Sequence changes in an antibody Fv directed at maize nitrate reductase

The target is the FAD-binding domain of nitrate reductase [NADH] 1 from Zea mays. The site is a surface of β-strands and adjoining loops where hydrophobic side chains lie among charged ones. All structures and effects on binding described here are computed, and none has been measured.

Target sequence: REKIHCRLVGKKELSRDVRLFRFSLPSPDQVLGLPIGKHIFVCASIEGKLCMRAYTPTSMVDEIGHFDLLVKVYFKNEHPKFPNGGLMTQYLDSLPVGSYIDVKGPLGHVEYT

Starting Fv: VH: QVQLVQSGAEVKKPGASVKVSCKGSGYSSYNQIIHWVRQAPGQRLEWIGEIFTLLAIPKYNQKFKGRVTLTVDISASTAYMELSSLRSEDTAVYYCAREYFYFNLSWFDIWGQGTLVTVSS VL: DVVMTQSPLSLPVTPGEPASISCRSSQSLQDSDGDILLNWYLQKPGQSPQLLIYGATNRFSGVPDRFSGSGSGTDFTLKISRVEAEDVGVYYCMQTLQLPWTFGQGTKVEIK

Predicted starting complex, target first:
């Protein structure tokens, strides 16, 4: 299944541990094409391992060329049972604006409007 | 067209409360950051606070904390600002505005028409 | 709070001539990435504010090219190369570096 390279084009801190990330699609005319109730997979190599996590965009039906992820960051050493926290969420929080992520959908299609 | 439409002018007495509504149209309101800004006669614009509508997460200017409450009704695409314990210096035009952000930049791309709140004894 | 100071506060202008508005911040508005977190708004008589310039230099969509922004650090300028009658109103700079977001006092531009 083909990956889509999406650029981080905005990051808003909503609270201490909640972020709104805005990612652009490869073309400004694209929409994500995600059916209601479906999710995308964010793919990254973290500490030399391929990690893949499901996210449901906080999508607006009229948004073209980008999508947003609402992410709670699970920091290290905040929960005794999970001393390392959430690796993917920390990775996303560490990304400089302008960085890319790889995204896969369960349908794997992009629609033009 | 994308719009923010505010409720009408209000006249209040000192010590009362006022609740101003800001209804969005032409776009979904559940993934928005709506700000509130006021302008007293002859004074500069003053930021009151913001709310992320999907999670109803507010942030307040500390100057108003304790007197202002920001809420949202997602089903009505409407944000609300309630200001309590009104004083005569609260007389102002109150605006809602939508934040757009790109990279590290933010701006207000859409403003409501403003709501005059007059506090007089 | 970041204090924003505009000058002049009143700017009568002859139509067709240039205008220049200064904005100064109490601390640098450049972030760690070098972006400048300053916007310019125009409030025409009887209207809500409207965005002119974001990021100190970027013209918002539909804004005429006679408007330009410049500056860095703590000193910023909005220029109108040829003032037209529709440009009358109050101009505000605004910083977005930190909450609370703050505005300058406004510069009233009017035709003399």
């Amino acid at each position: 299944r083909e990956k889509i390279h999406c650029r981080l084009v905005g990051k808003k801190e909503l609270s201490r541990d909640v972020r709104l990330f805005r990612f652009s699609l490869p073309s400004p005319d694209q929409v994500l094409g995600l059916p209601i109730g479906k999710h995308i997979f964010v793919c990254a190599s973290i500490e030399g391992k391929l990690c893949m996590r499901a996210y449901t965009p906080t999508s607006m039906v009229d948004e073209i060329g980008h999508f947003d992820l609402l992410v709670k960051v699970y920091f290290k050493n905040e929960h005794p049972k999970f001393p390392n926290g959430g690796l993917m969420t920390q990775y996303l929080d560490s990304l400089p604006v302008g960085s890319y992520i790889d995204v896969k959908g369960p349908l794997g299609h992009v629609e033009y409007t | 067209q994308v719009q923010l439409v505010q409720s009408g002018a209000e006249v209040k007495k000192p010590g009362a409360s006022v609740k101003v509504s800001c209804k969005g149209s032409g776009y979904s309101s559940y993934n928005q950051i709506i700000h509130w800004v006021r302008q007293a006669p002859g004074q500069r614009l003053e930021w009151i606070g913001e709310i992320f509508t999907l999670l109803a997460i507010p942030k307040y200017n500390q100057k108003f904390k304790g007197r202002v409450t920001l809420t949202v009704d997602i089903s009505a695409s409407t944000a609300y600002m309630e200001l309590s314990s009104l004083r005569s210096e609260d007389t102002a035009v109150y605006y809602c505005a939508r934040e757009y952000f790109y990279f590290n930049l933010s701006w207000f791309d859409i403003w409501g028409q403003g709501t005059l709140v007059t506090v007089s004894s | 709070d970041v204090v924003m100071t505009q000058s002049p506060l009143s700017l009568p202008v002859t139509p067709g001539e240039p205008a220049s508005i200064s904005c100064r911040s109490s601390q640098s508005l450049q972030d760690s990435d070098g972006d400048i977190l300053l916007n310019w708004y125009l409030q025409k008589p009887g209207q809500s504010p409207q965005l002119l310039i974001y990021g100190a230099t970027n013209r918002f969509s539909g804004v005429p090219d006679r408007f330009s922004g410049s500056g860095s650090g703590t000193d910023f300028t909005l220029k109108i190369s040829r003032v037209e009658a529709e440009d009358v109103g109050v101009y505000y700079c605004m910083q977005t570096l930190q909450l609370p977001w703050t505005f300058g006092q406004g510069t009233k531009v009017e035709i003399k």

Residues are numbered sequentially along each chain, not by an antibody scheme. In the starting model, heavy-chain CDR-H1 lies by target Thr58 and Met60, CDR-H2 covers target Leu14, Leu20 and Leu70, and CDR-H3 follows the target from Arg7 to Lys12. Each mutant is built on and compared with the current lead, the best design so far.

The first mutant carries heavy-chain S28T and P58T. Ser28, in CDR-H1, rests against target Met60, while Pro58, in CDR-H2, has no stable contact. Introduce the pair and the result is an improvement in predicted binding, so both are kept. Thr28 only grazes target Met60 and Asp62, and Thr58 stays out of contact, but neighbouring heavy-chain Ile57 now reaches target Val18. Removing proline may let CDR-H2 settle closer, although the two changes are not tested separately.

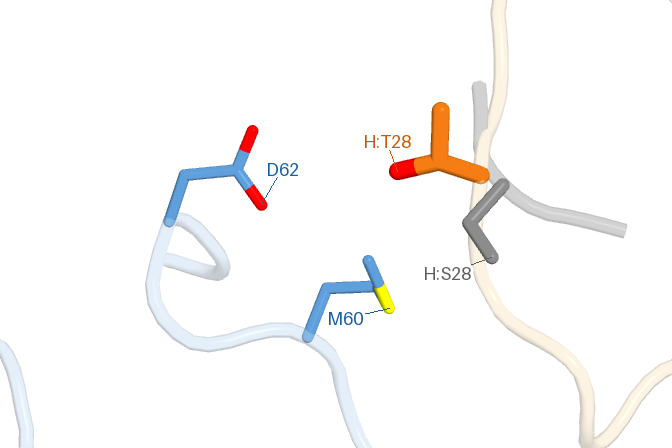
Heavy-chain S28T beside target Met60 and Asp62, with the old side chain gray, the new one orange and target residues blue. In every panel, a dashed line is a polar contact in that particular model; the text follows the consensus of the predictions, so the two can differ.

The next mutant combines heavy-chain S29N in CDR-H1 with Y100W and F103M in CDR-H3. Ser29 skims target Thr58, Met60 and Glu63, and Tyr100 skims target Arg22. Phe103 lies against target Arg7, Val9, Val97 and Gly98, with a backbone-to-backbone hydrogen bond to Val9. Grafting these changes onto the current lead slightly improves its modelled grip, and all three are carried forward. Asn29 meets target Met60 and hydrogen-bonds to Glu63, and Trp100 covers target Arg22 and His66. Met103 retains target Val9, Val97 and the backbone bond. The longer polar side chain and larger ring may offset the smaller footprint of methionine.

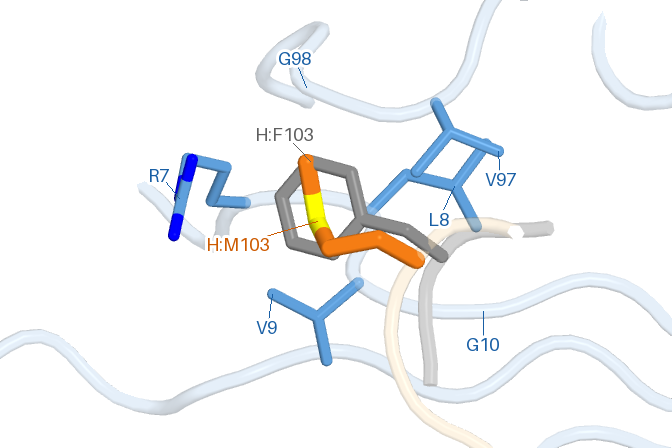
Heavy-chain F103M with target Arg7, Val9, Val97 and Gly98.

Heavy-chain F101L is paired with light-chain I36T. Phe101, in CDR-H3, sits among target Gly10, Lys12, Leu20 and Arg22, and its backbone hydrogen-bonds to Arg22. Ile36, in CDR-L1, makes no lasting contact. In this mutant, interaction with the target is predicted to be strongly disfavoured, and the lead stands. Leu101 keeps the backbone bond and touches target Gly10 and Lys11, but no longer lies against Lys12, Leu20 or Arg22. Heavy-chain Trp100 also loses target Arg22, and new CDR-H1 contacts with target Val61 and Asp62 do not compensate. Leucine probably fills the space above the glycine less well than a flat ring.

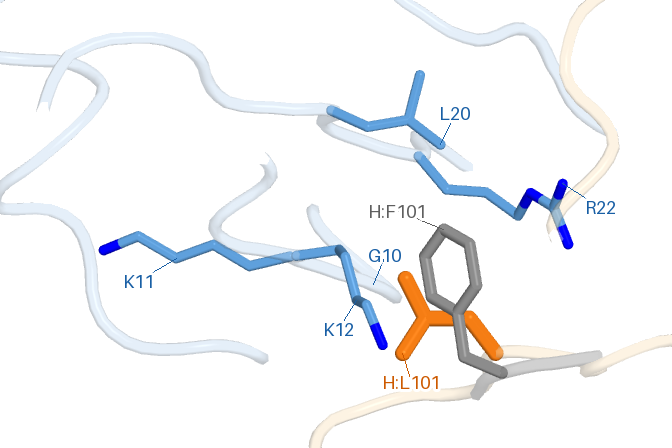
Heavy-chain F101L with target Gly10, Lys11, Lys12, Leu20 and Arg22.

Heavy-chain N29V and Y102V replace the asparagine engaging target Met60 and Glu63 and a CDR-H3 tyrosine resting on target Val9. Introduce them and predicted binding declines, so neither is kept. Val29 has no stable contact, and Val102 only brushes target Val9. Heavy-chain Phe101 loses its hydrogen bond to target Arg22, and heavy-chain Met103 its packing against target Val9. Either the missing amide or a less well seated CDR-H3 could be responsible.

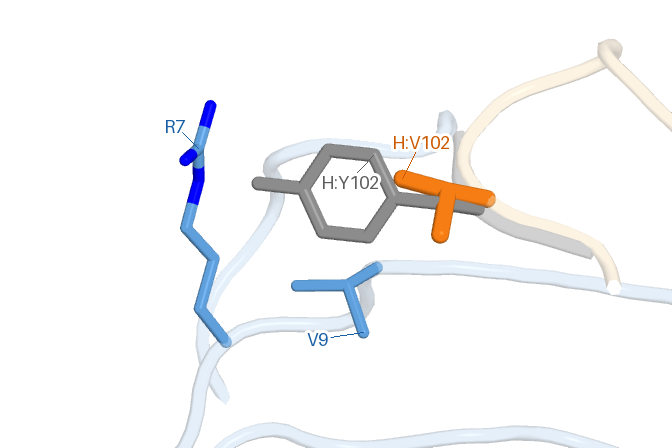
Heavy-chain Y102V with target Arg7 and Val9.

Another mutant joins heavy-chain I33L and F101L to light-chain D33E. Heavy-chain Ile33, in CDR-H1, touches target Lys12, Phe101 occupies its niche beside target Leu20, and light-chain Asp33 has no regular partner. Grafting this set onto the current lead greatly loosens its computed grip, and the set is dropped. Both leucines touch target Lys12, heavy-chain Glu50 gains a salt bridge to it, and light-chain Glu33 grazes target Pro96 and Val97. However, the Leu101 side chain again misses target Leu20 and Arg22, and heavy-chain Trp100 leaves that arginine. The added ion pair apparently cannot replace this packing.

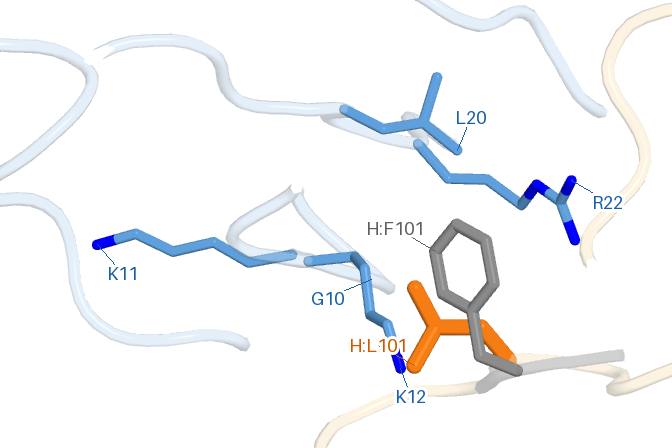
Heavy-chain F101L among target Gly10 to Lys12, Leu20 and Arg22.

Heavy-chain W100Y and M103F restore two starting residues, alongside light-chain Q98E in CDR-L3. Trp100 covers target Arg22 and His66, Met103 meets target Val9 and Val97, and Gln98 has no stable contact. Under these changes, the modelled interaction is probably disfavoured, and the lead is retained. Phe103 regains target Arg7 and Gly98, Tyr100 only skims target Arg22, and light-chain Glu98 remains free. Reduced contact at position 100 may contribute, but the cause is not isolated.

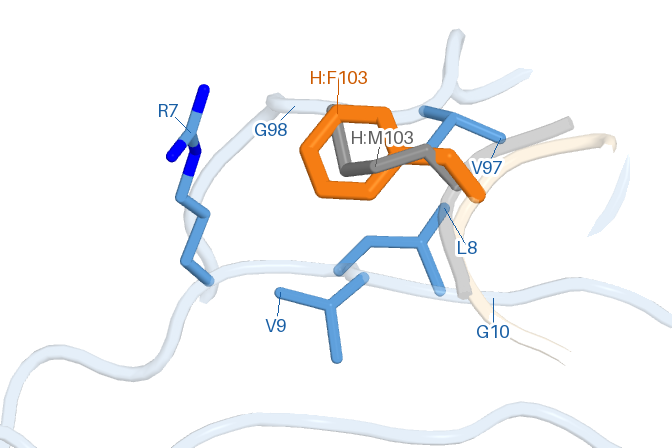
Heavy-chain M103F with target Arg7, Val9, Val97 and Gly98.

Heavy-chain F52V, L55Y and F101Y come next. In CDR-H2, Phe52 spans target Leu14, Leu20 and Leu70, sharing Leu70 with heavy-chain Leu55 and Leu20 with heavy-chain Phe101. Introduce all three and what follows is a large decline in predicted binding, so none is adopted. The Fv cannot be placed reliably, leaving the new contacts unknown. Shrinking one side chain while enlarging two others may spoil the fit to the leucine patch.

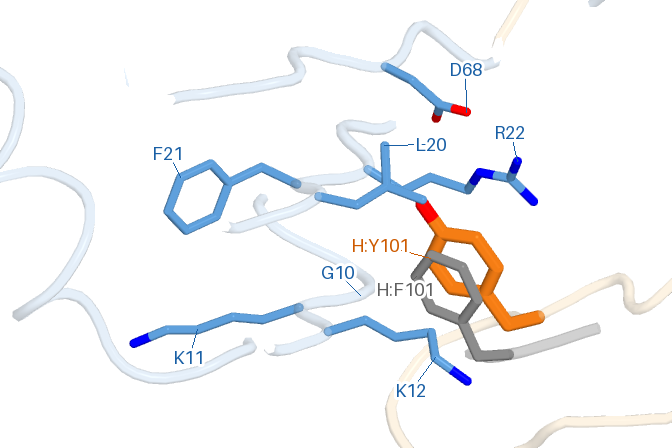
Heavy-chain F101Y with target Gly10, Lys12, Leu20, Arg22 and Asp68.

Heavy-chain F52Y and W100F alter the ring on that leucine patch and the ring over target Arg22 and His66. Grafting them onto the current lead improves its predicted grip, and this mutant becomes the lead. Tyr52 keeps the same target leucines, whereas Phe100 only brushes target Arg22. The contacts do not explain the gain, though they suggest that extensive packing at position 100 is dispensable.

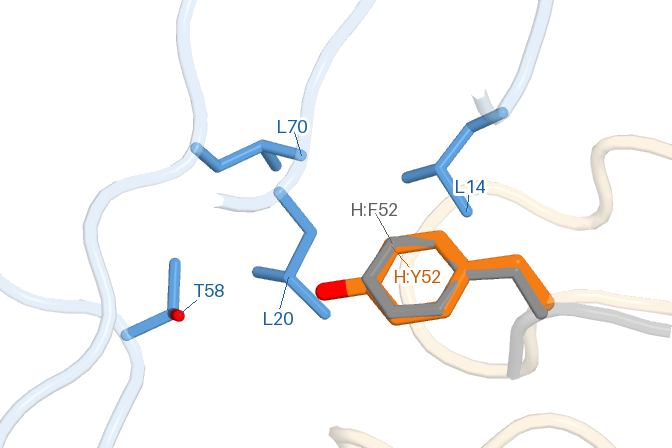
Heavy-chain F52Y with target Leu14, Leu20, Thr58 and Leu70.

The following mutant carries heavy-chain N31K, F101E and M103Q. Asn31, in CDR-H1, touches target Thr58 and hydrogen-bonds to Asp68, while Phe101 and Met103 cover the surface around target Leu20 and Val9. With these changes, interaction is expected to be strongly disfavoured, and the lead stays. No dependable binding geometry emerges. Placing charged or polar groups on hydrophobic surface plausibly carries a cost in shedding water, and lysine may fit poorly where the short amide sat.

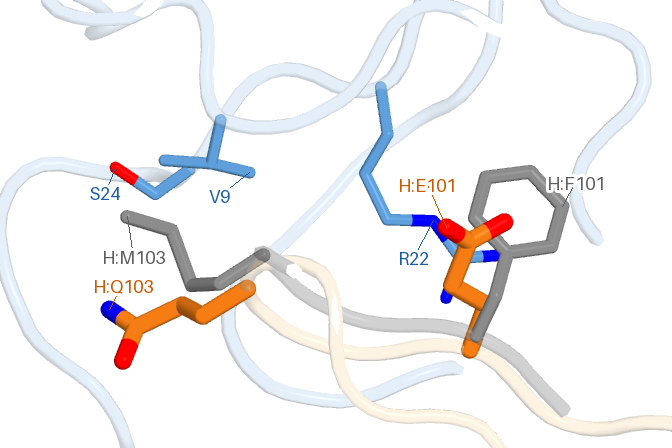
Heavy-chain F101E and M103Q, with the old binder superimposed on the new pose, beside target Val9, Arg22 and Ser24.

Heavy-chain I33L, F100W and F101L are then combined. Ile33 now contacts target Lys12 and Leu14, Phe100 grazes target Arg22, and Phe101 fills its usual niche. Introduce these and computed binding falls steeply, so they are discarded. Trp100 lies against target Arg22, but Leu33 loses target Leu14, and Leu101 loses target Leu20 and Arg22, including the hydrogen bond. Heavy-chain Thr28 gains hydrogen bonds to target Asp62 and Glu63, while heavy-chain Asn31 and Ile57 lose their links to target Asp68 and Val18, respectively. This suggests that the Fv shifts across the site.

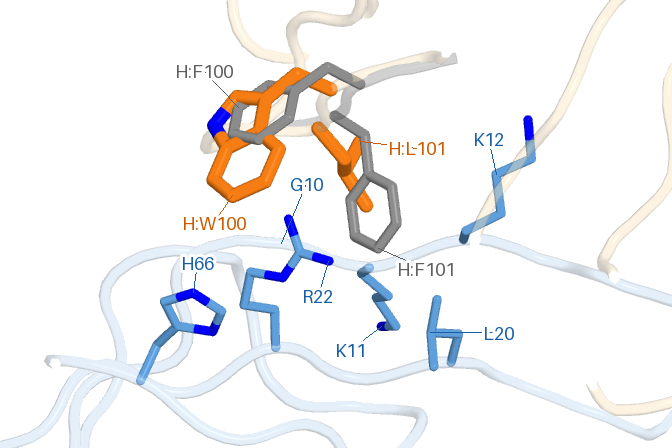
Heavy-chain F101L and F100W with target Gly10, Lys12, Leu20, Arg22 and His66.

Heavy-chain Q32D and F101L change a CDR-H1 glutamine without stable contacts and the ring beside target Gly10 and Leu20. Grafting them onto the current lead sharply loosens its predicted grip, and neither is retained. The model gives no trustworthy placement. Earlier mutants point to loss of the ring, although the added charge may contribute.

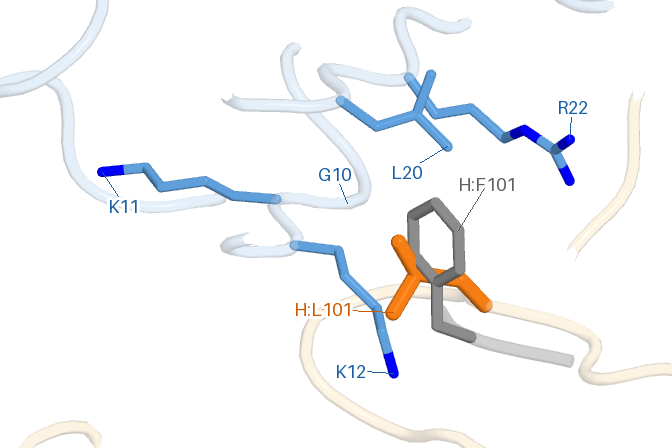
Heavy-chain F101L beside target Gly10, Lys12, Leu20 and Arg22.

Heavy-chain N31S, F101L and N104G affect the hydrogen-bond partner of target Asp68, the same ring, and a CDR-H3 asparagine that skims target Val97. In this mutant, the computed interaction is heavily disfavoured, leaving the lead in place. The pose is too uncertain to assign contacts. A shorter side chain at 31 and a more flexible loop could compound the loss of phenylalanine.

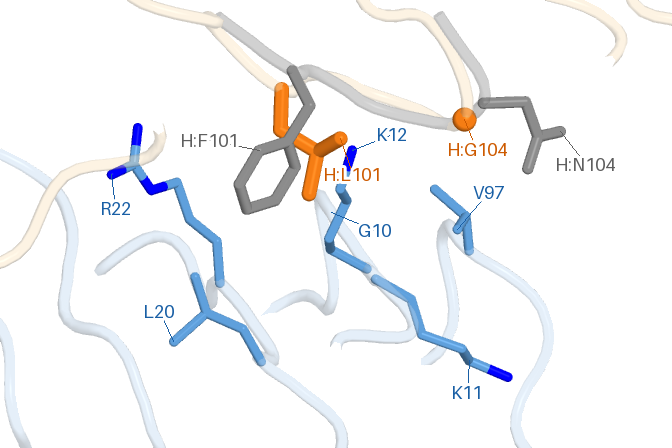
Heavy-chain F101L and N104G with target Gly10, Lys12, Leu20, Arg22 and Val97.

Heavy-chain F101Y and M103F add a hydroxyl to the ring beside target Leu20 and replace the methionine on target Val9 and Val97. Introduce both and the outcome is a large drop in predicted binding, so the lead is unchanged. Tyr101 reproduces the phenylalanine contacts, Phe103 adds target Arg7, and heavy-chain Asn31 gains target Met60, so contacts do not account for the drop. Since Phe103 appears in earlier designs without so clear a penalty, an unfavourably buried hydroxyl at 101 is the likelier cause.

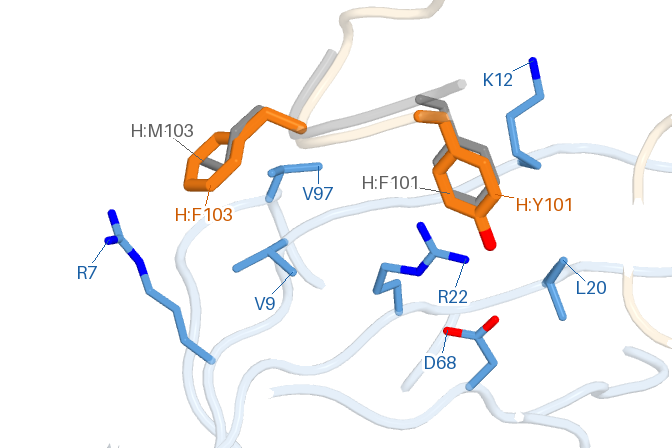
Heavy-chain F101Y and M103F with target Arg7, Val9, Lys12, Leu20, Arg22, Asp68 and Val97.

Heavy-chain N31D and F101S replace the amide bonded to target Asp68 and the ring between target Lys12 and Arg22. Grafting the pair onto the current lead greatly weakens its modelled grip, and both are set aside. No reliable arrangement is obtained. Aspartate may repel target Asp68, and serine would leave most of the ring's space empty.

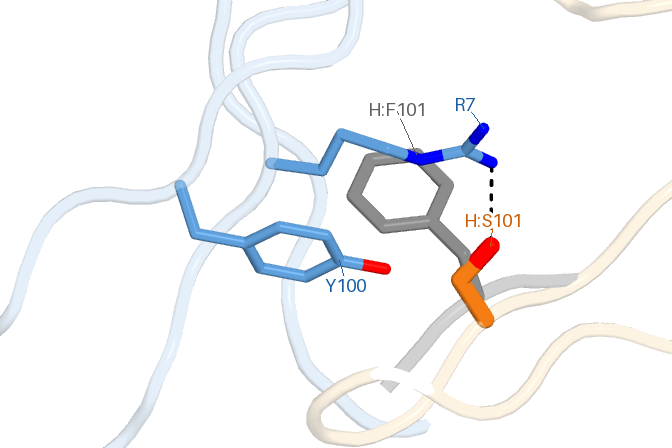
Heavy-chain F101S, with the old binder superimposed on the new pose, beside target Arg7 and target Tyr100.

The best design overall is the eighth mutant, which differs from the start by heavy-chain S28T, S29N, F52Y, P58T, Y100F and F103M. Its predicted binding is far better than that of the starting Fv, and its interface is modelled with moderate confidence.

Final Fv: VH: QVQLVQSGAEVKKPGASVKVSCKGSGYTNYNQIIHWVRQAPGQRLEWIGEIYTLLAITKYNQKFKGRVTLTVDISASTAYMELSSLRSEDTAVYYCAREFFYMNLSWFDIWGQGTLVTVSS VL: DVVMTQSPLSLPVTPGEPASISCRSSQSLQDSDGDILLNWYLQKPGQSPQLLIYGATNRFSGVPDRFSGSGSGTDFTLKISRVEAEDVGVYYCMQTLQLPWTFGQGTKVEIK

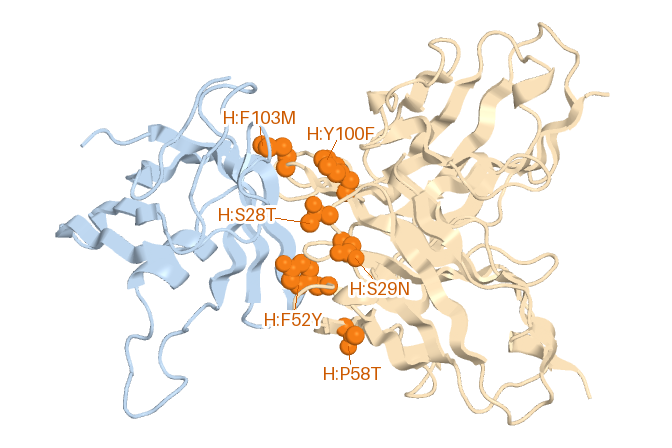
The final complex, with the target pale blue, the binder pale orange and side chains that differ from the start as orange spheres.

The predictions favour an interface carried by the heavy chain, with phenylalanine at 101 against target Gly10, Lys12, Leu20 and Arg22. Every mutant replacing it fares far worse, although each also carries other changes. They favour an aromatic residue at heavy-chain 52, supported by aliphatic residues at 33, 55 and 57, over the target's leucine patch. Heavy-chain Tyr102 and a hydrophobic residue at 103, methionine in the best design, cover target Val9, with 103 also bonding to its backbone. The polar links come from heavy-chain Asn31 to target Asp68, heavy-chain Glu99 to target Lys12, and heavy-chain Tyr30 and Lys59 to the backbones of target Thr58 and Glu13. Heavy-chain position 100 accepts several aromatic rings. The predictions argue against leucine, tyrosine, serine or glutamate at 101 and, less directly, against valine at 29, 52 or 102, a charge at 31, and giving up central packing for extra contacts at the rim.